# Reading a minibinder's interface with the *Bordetella* kinase BtrW

The target is the serine/threonine-protein kinase BtrW from *Bordetella*.

Target sequence: MSSKTDTLELSVTATTATDALYWLEHIALRDRWSARLRFTLTLCADEALNNIVSHAFTPGHPAAIHLTLRQTRREVSLHIADNGAAYDPTQALSPPLARSLDDAQPGGHGLRLMRHFMHALSYQRRDGWNHLTLTSHSAPES

Starting minibinder sequence: MRRFPGTREEAAEAIELIMRDYGDSPDEFRERQARNGLPPIDSPEEFEALKAILTQVLERKLNRR

The two are predicted to dock like this:
């Protein structure tokens, strides 16, 4: 009763991540998200979507991505479903951060950022679809 | 509407906001790290490494335009 839901269905094209981010930014403006919620969720969604698009390109397999955003008073969750090959980004335990900038590795940090900045992450493979959920407790103020 | 992550100045402001929130609420972030399978950040060097990673990721998005 107290939740708000928005959905977007996408094919996989050169503009998939961009279209999804425009959709999220529209909702952030409409619902007056804090700057922190807007930036962190949009950043994490971009990383997740680019990973999915990289995995969804299989010759002869139609690829689809379904987004569902749920908002309650204190919580925002983004559900990203894709029908690509099974890929669970939450399986590995990340090692500790480098103790100096000289030890920092380039590239591949999207999942580390999601783990640091999302309040929760979950993954499920179900009926030929991957389901990734990003959850933030920084709900918009109304 | 400006394409994420905005201008370089806007991205830099967002990085400072995110890292300030991290520093202002360390117990909350420690719980989040544990929930999400990360070890805690225990040193200024680790904090700066996280900021460097965030900066690097946003720089790549700015440069791909």
């Amino acid at each position: 009763m107290s939740s708000k839901t928005d959905t977007l269905e996408l094919s996989v094209t050169a503009t998939t991540a961009t279209d999804a981010l425009y959709w999220l930014e529209h909702i952030a403006l409409r619902d007056r998200w804090s700057a922190r919620l807007r930036f962190t969720l949009t950043l994490c969604a971009d990383e997740a979507l680019n990973n999915i698009v990289s995995h969804a390109f299989t010759p002869g397999h139609p690829a689809a991505i379904h987004l569902t955003l749920r908002q309650t008073r204190r919580e925002v969750s983004l559900h990203i479903a894709d029908n690509g090959a099974a890929y669970d980004p939450t399986q590995a335990l990340s090692p500790p951060l480098a103790r100096s900038l000289d030890d920092a590795q380039p590239g591949g940090h999207g999942l580390r950022l999601m783990r640091h900045f999302m309040h929760a992450l979950s993954y499920q493979r179900r009926d030929g679809w991957n389901h990734l959920t990003l959850t933030s407790h920084s709900a918009p103020e109304s | 509407m400006r394409r994420f992550p905005g201008t370089r100045e806007e991205a830099a402001e967002a990085i400072e906001l995110i890292m300030r929130d991290y520093g202002d609420s360390p117990d909350e972030f420690r719980e989040r790290q544990a929930r999400n399978g990360l070890p805690p950040i225990d040193s200024p060097e680790e904090f700066e490494a996280l900021k460097a990673i965030l900066t690097q990721v946003l720089e790549r998005k700015l440069n791909r335009r």

The structures here are computer models, and every effect on binding is a prediction computed from those models, not a measurement.

## Arginine 65 to glutamine

Once the arginine 65 to glutamine replacement is adopted, the binder is predicted to bind the target more loosely, so the starting design remains the running best. Residue 65 is the last in the chain, in a loop beyond helix 3, and neither side chain makes a steady contact with the target. The modelled changes lie elsewhere: the binder's Met1 loses its packing on the target's Glu25 and His26, and Phe29 loses Phe117, while Arg32 gains a hydrogen bond to the backbone of His116. Nothing ties these shifts to residue 65, so the contacts leave the result unexplained.

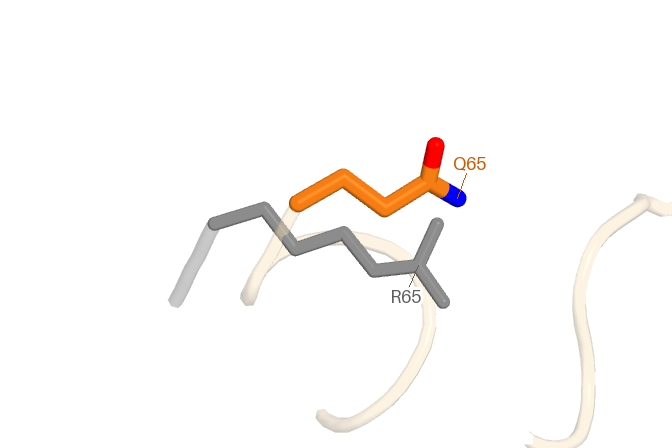
Arginine 65 to glutamine, with the old side chain in gray and the new one in orange; no target residue, which would be blue, is close enough to be drawn. These views use one predicted model apiece and draw its polar contacts as dashes; a bond that most other predictions lack is treated as absent in the text.

## Glutamate 45 to lysine

The interface of the glutamate 45 to lysine mutant is likely much worse than that of the running best, which is kept. Residue 45 sits on helix 3 and touches nothing steadily before or after. Elsewhere, the binder's Glu10 gains a salt bridge with the target's Arg38 and packing on Phe39, but Tyr22 loses its hydrogen bond to His116 and Met1 loses Glu25 and His26. The replacement reverses a charge in a neighborhood that includes the target's Arg99, so repulsion between two positive groups may contribute, though no modelled contact shows it.

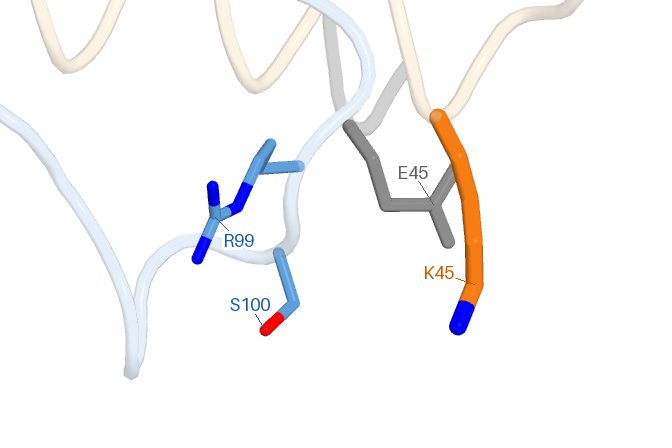
Glutamate 45 to lysine, with the target's Arg99 and Ser100.

## Proline 5 to glutamine

Taken alone, the proline 5 to glutamine replacement may well bind the target far less tightly than the running best, which stays unchanged. Pro5 lies in the loop before helix 1 and packs on the target's Phe39. For the mutant, the model gives no placement reliable enough to read new contacts from. Polar glutamine may suit an aromatic ring less well than nonpolar proline does, but that alone hardly accounts for so large a drop.

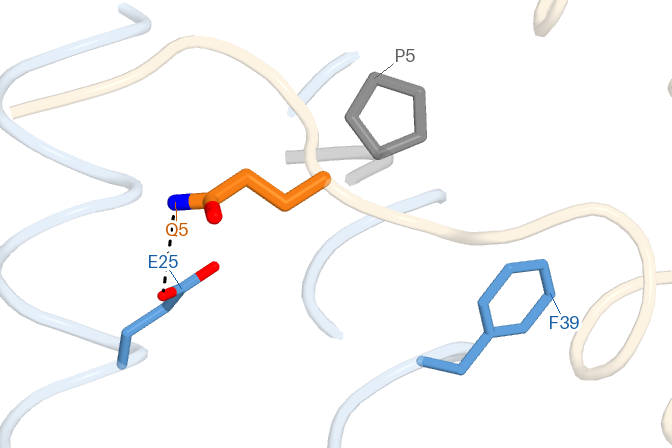
Proline 5 to glutamine, with the target's Glu25 and Phe39.

## Arginine 32 to asparagine

The arginine 32 to asparagine mutant should bind the target much less avidly than the running best, so it is not carried forward. Arg32, on helix 2, uses its side chain to hydrogen-bond the backbone of the target's Phe117 and also packs on Met118 and His119. Asparagine keeps none of this, probably because it is much shorter. The whole modelled pose shifts too: Leu38 now packs on His119, while Tyr22 loses its hydrogen bond to His116 and Met1 loses its contacts.

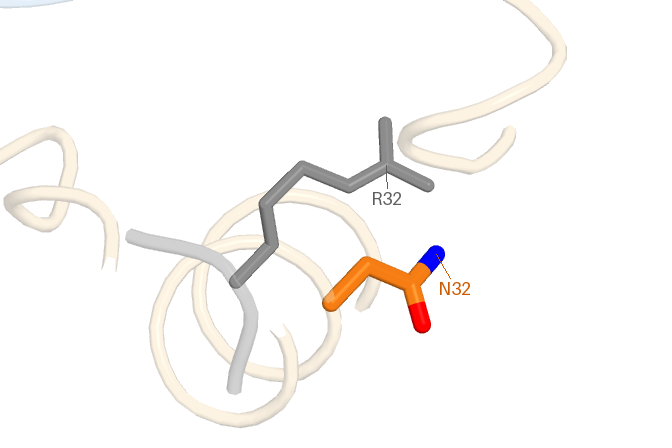
Arginine 32 to asparagine, with the old binder laid onto the new pose; no target residue is close enough to be drawn.

## Proline 5 to glutamine, leucine 17 to glycine, arginine 60 to glutamate

A note on this trio: with all three replacements in place, the binder plausibly binds the target better, and it becomes the running best. Gln5 gives up the packing on the target's Phe39. On helix 1, Leu17 packs on Ala35 and Arg36; Gly17 has no side chain to do so, but its backbone hydrogen-bonds Arg36. On helix 3, residue 60 only grazes Pro106, before and after.

The pose shifts as well. Glu10 now forms a salt bridge with the target's Arg38 and packs on Phe39, and the binder's Ala14 adds Phe117 to its existing contact with Phe39. Met1 loses Glu25 and His26, and Ile18 loses Thr40. The pairing of opposite charges at Glu10 may help, yet it also appears in the much weaker glutamate 45 to lysine mutant, so it is not enough by itself. Proline 5 to glutamine is predicted to do harm alone, and the other two replacements are never separated, so none of the three can claim the gain.

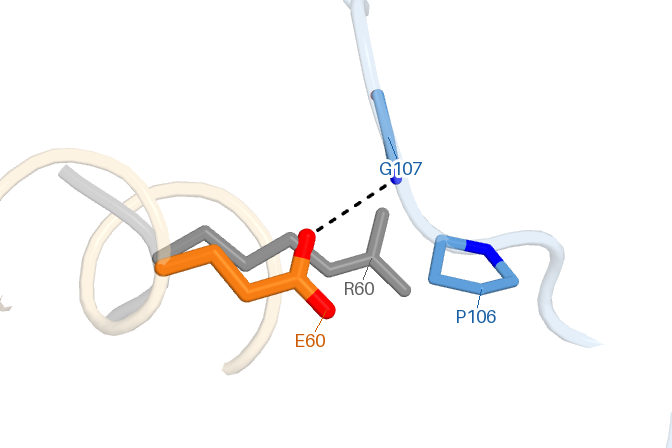
Arginine 60 to glutamate, with the old binder laid onto the new pose and the target's Pro106 and Gly107.

## Glutamate 16 to arginine, isoleucine 18 to alanine, isoleucine 53 to tyrosine

If the running best is edited by these three replacements, it is predicted to bind the target far less strongly, so they are dropped. Glu16 and Ile18 sit on helix 1, Ile53 on helix 3. Before the change, Glu16 has no steady contact, Ile18 packs on the target's His116 and Phe117, and Ile53 just brushes Arg112. The mutant's placement is too uncertain to show what replaces them. Alanine offers less nonpolar surface than isoleucine for covering Phe117, which may matter, but the three effects cannot be told apart.

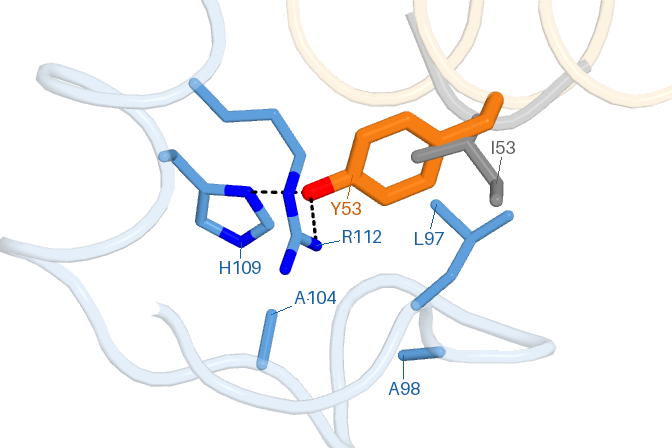
Isoleucine 53 to tyrosine, with the target's Leu97, Ala98, Ala104, His109 and Arg112.

## Alanine 14 to arginine

Once the alanine 14 to arginine replacement is adopted, the binder is predicted to bind the target much more loosely, and the running best stands. Ala14, on helix 1, is a small residue packed against two of the target's aromatic rings, Phe39 and Phe117. The model finds no dependable pose for the mutant. A long, charged side chain is probably a poor match for a spot that holds a methyl group against nonpolar rings.

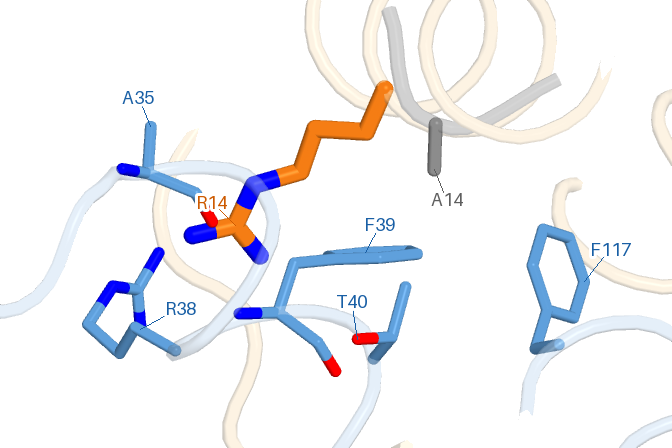
Alanine 14 to arginine, laid onto the earlier design's pose, with the target's Ala35, Arg38, Phe39, Thr40 and Phe117.

## Arginine 35 to tyrosine

The interface of the arginine 35 to tyrosine mutant is likely worse than that of the running best, which is retained. On helix 2, Arg35 reaches the backbone of the target's His119 with a side-chain hydrogen bond. Tyrosine loses that bond and packs on Ala120 instead. The likely reading is that the new packing does not repay the lost polar contact.

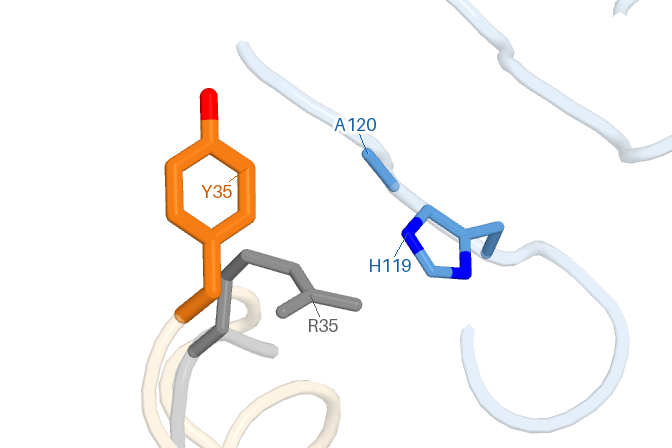
Arginine 35 to tyrosine, with the target's His119 and Ala120.

## Leucine 50 to threonine

Taken alone, the leucine 50 to threonine replacement may well bind the target more tightly than the running best, and it is carried forward. Leu50, on helix 3, packs on the target's His116, while Thr50 hardly reaches it. Lys61 also loses its packing on Glu47. The contacts therefore do not explain the gain, since the mutant shows fewer of them. Perhaps a smaller, more polar side chain is simply more at ease beside a histidine, but that is a guess.

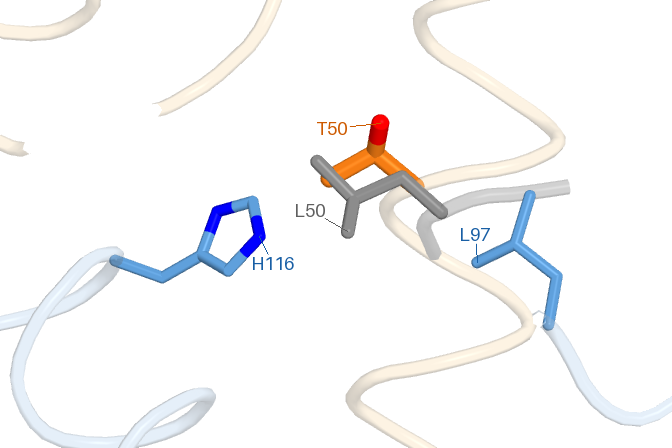
Leucine 50 to threonine, with the target's Leu97 and His116.

## Isoleucine 53 to glutamate

The isoleucine 53 to glutamate mutant should bind the target about as well as the running best does, so the running best does not change. On helix 3, Ile53 now packs on the target's Leu97 and Arg112. Glutamate gives up Leu97 but keeps Arg112 and adds a salt bridge to it. A favorable pairing of opposite charges probably offsets the lost nonpolar packing.

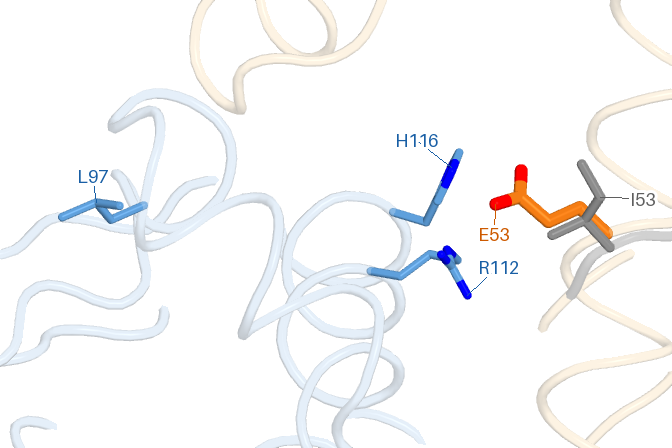
Isoleucine 53 to glutamate, with the target's Leu97, Arg112 and His116.

## Isoleucine 18 to leucine, isoleucine 53 to glutamate, asparagine 63 to aspartate

Another note: with these three replacements in place, the binder plausibly binds the target worse, and the running best is kept. Glu53 again exchanges Leu97 for a salt bridge with the target's Arg112, a swap that is close to neutral by itself. Residue 63, on helix 3, has no steady contact in either form. On helix 1, Ile18 packs on His116 and Phe117, whereas Leu18 holds only Phe117. That lost packing may explain the drop, although asparagine 63 to aspartate, or the combination, could also be responsible.

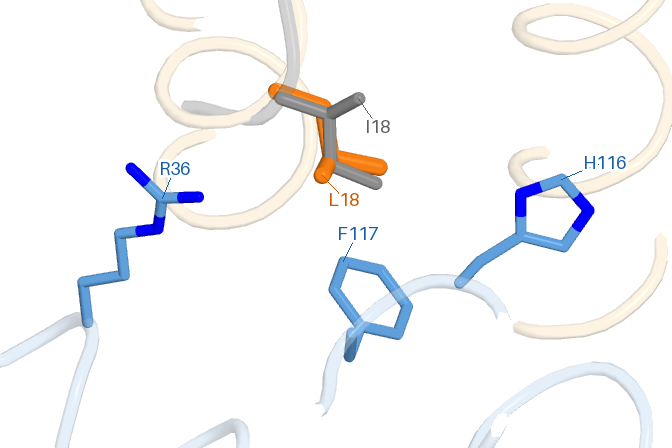
Isoleucine 18 to leucine, with the target's Arg36, His116 and Phe117.

## Valine 57 to asparagine

If the running best is edited by valine 57 to asparagine, it is predicted to bind the target far less strongly, so the valine stays. Residue 57 lies on helix 3 and packs on the target's His109 and Leu113 in both versions. Around His119, Arg35 and Asn36 gain contacts while Arg32 loses a hydrogen bond. What changes at residue 57 is the character of the contact, not its partners: a polar amide against Leu113 is probably much less favorable than a nonpolar valine.

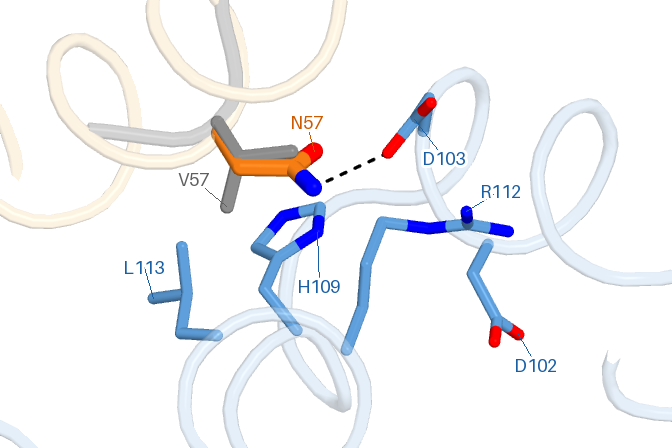
Valine 57 to asparagine, with the target's Asp102, Asp103, His109, Arg112 and Leu113.

## Alanine 14 to aspartate

Once the alanine 14 to aspartate replacement is adopted, the binder is predicted to bind the target much more loosely, and the running best is unchanged. The same small alanine, packed on the target's Phe39 and Phe117, now gives way to a short, negative side chain, and again no trustworthy pose emerges. Arginine and aspartate differ in length and in sign, yet both fare badly here. What they share is charge, which is likely costly to press against aromatic rings.

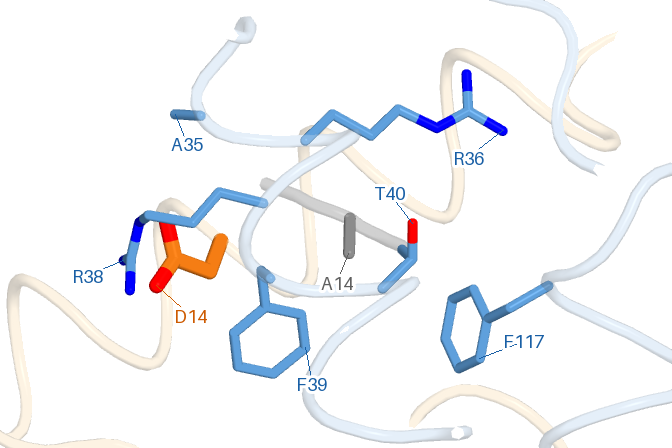
Alanine 14 to aspartate, laid onto the earlier design's pose, with the target's Ala35, Arg36, Arg38, Phe39, Thr40 and Phe117.

## Isoleucine 18 to valine, aspartate 21 to alanine, glutamate 60 to isoleucine

The interface of this triple mutant is likely much worse than that of the running best, which remains in place. On helix 1, Val18 keeps the target's Phe117 but loses His116, and Ala21 cannot form the salt bridge that Asp21 makes with Arg36. On helix 3, Ile60 packs on Ala104, Pro106 and His109, where Glu60 has only slight contact. Gln56 and Glu59 gain contacts too, while Arg32 loses its hydrogen bond to His119. The missing salt bridge is a plausible cost, but the three replacements are not separated. The new contacts, at any rate, do not rescue the mutant.

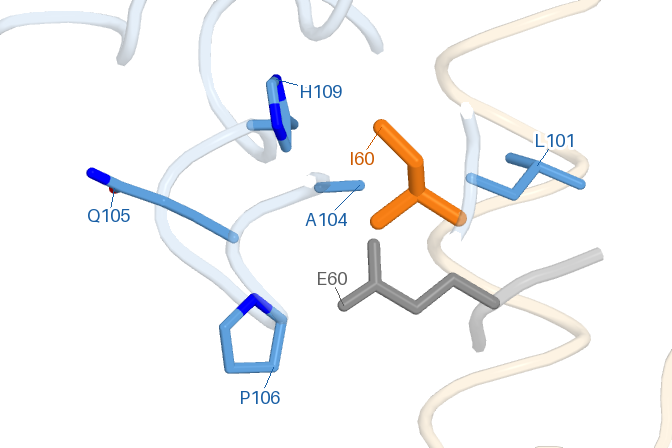
Glutamate 60 to isoleucine, with the target's Leu101, Ala104, Gln105, Pro106 and His109.

## Methionine 1 to threonine, arginine 2 to histidine, arginine 32 to tyrosine

Taken together, these replacements may well bind the target far less tightly than the running best, and they are not kept. In the loop before helix 1, Met1 barely meets the target's Ala14 and Thr18. Arg2 does more: it forms a salt bridge with Asp46, hydrogen-bonds Asn50 and packs on Thr18. On helix 2, Arg32 hydrogen-bonds and packs on His119, despite lying near the like-charged Arg36. No clear pose is modelled for the mutant. Removing two arginines probably sacrifices useful polar contacts, though the share of each is unknown.

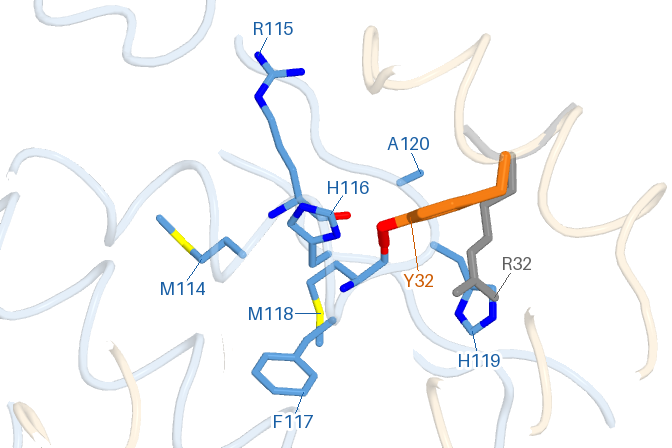
Arginine 32 to tyrosine, with the target's Met114, Arg115, His116, Phe117, Met118, His119 and Ala120.

## Isoleucine 53 to valine

The isoleucine 53 to valine mutant should bind the target about as the running best does, so nothing is carried forward. Valine packs on the same Leu97 and Arg112 as isoleucine, and the two side chains are similar in shape and polarity, which fits the small effect. Gln56 and Glu59 also pick up contacts with Leu97, Ala98 and Leu101, with no clear benefit.

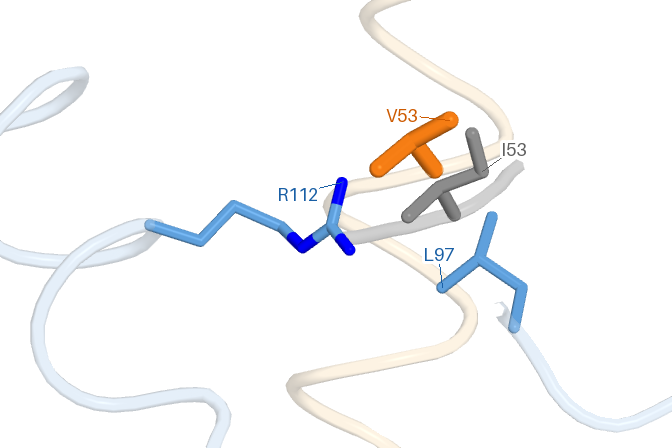
Isoleucine 53 to valine, with the target's Leu97 and Arg112.

## Phenylalanine 4 to asparagine

One more note: with phenylalanine 4 to asparagine in place, the binder plausibly binds the target much worse, and the running best stands. Phe4, in the loop before helix 1, packs on the target's Phe39, Thr42 and Leu43. Asn4 makes no steady contact at all. A small polar side chain probably cannot replace the broad nonpolar surface of an aromatic ring.

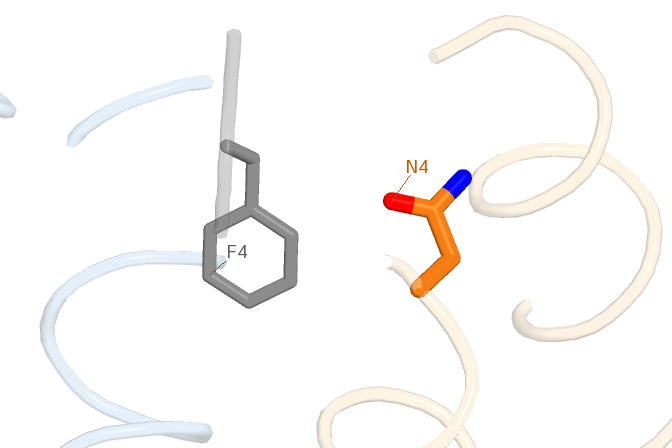
Phenylalanine 4 to asparagine, with the old binder laid onto the new pose; no target residue is close enough to be drawn.

## The best design overall

The best design carries glutamine 5, glycine 17, threonine 50 and glutamate 60, and is predicted to bind far better than the starting design.

Best design sequence: MRRFQGTREEAAEAIEGIMRDYGDSPDEFRERQARNGLPPIDSPEEFEATKAILTQVLEEKLNRR

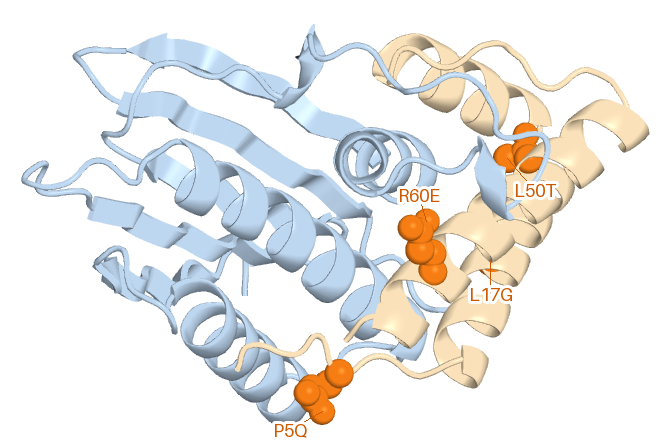
The whole complex, with the target in pale blue, the binder in pale orange, and the side chains that differ from the start as orange spheres.

## What this target wants from a binder

The predictions favor a nonpolar core around the target's Phe39, Leu43, Leu113 and Phe117. Phe4 should stay large and aromatic, residue 14 small and uncharged, and residue 57 nonpolar. Isoleucine looks preferable at 18, but every alternative there was tried alongside other replacements, so that lesson is tentative.

Around this core, the predictions favor matched charges. Arg2 and Lys61 face the acidic Asp46 and Glu47, while Glu10 and Asp21 face the basic Arg38 and Arg36. On helix 2, Arg32 and Arg35 are best kept for their polar contacts near the strand that begins at His119; asparagine at 32 and tyrosine at 35 both look weaker.

Helix 3 is more forgiving in places. Residue 53 accepts isoleucine, valine or glutamate with little change, and threonine is favored over leucine at 50. The merits of glutamine 5, glycine 17 and glutamate 60 are established only as a set.

The things to avoid are charge at residue 14, polar substitutes at 4 and 57, and lysine at 45. Nor should contacts simply be tallied: threonine 50 looks better with fewer, and some mutants that gain contacts look much worse.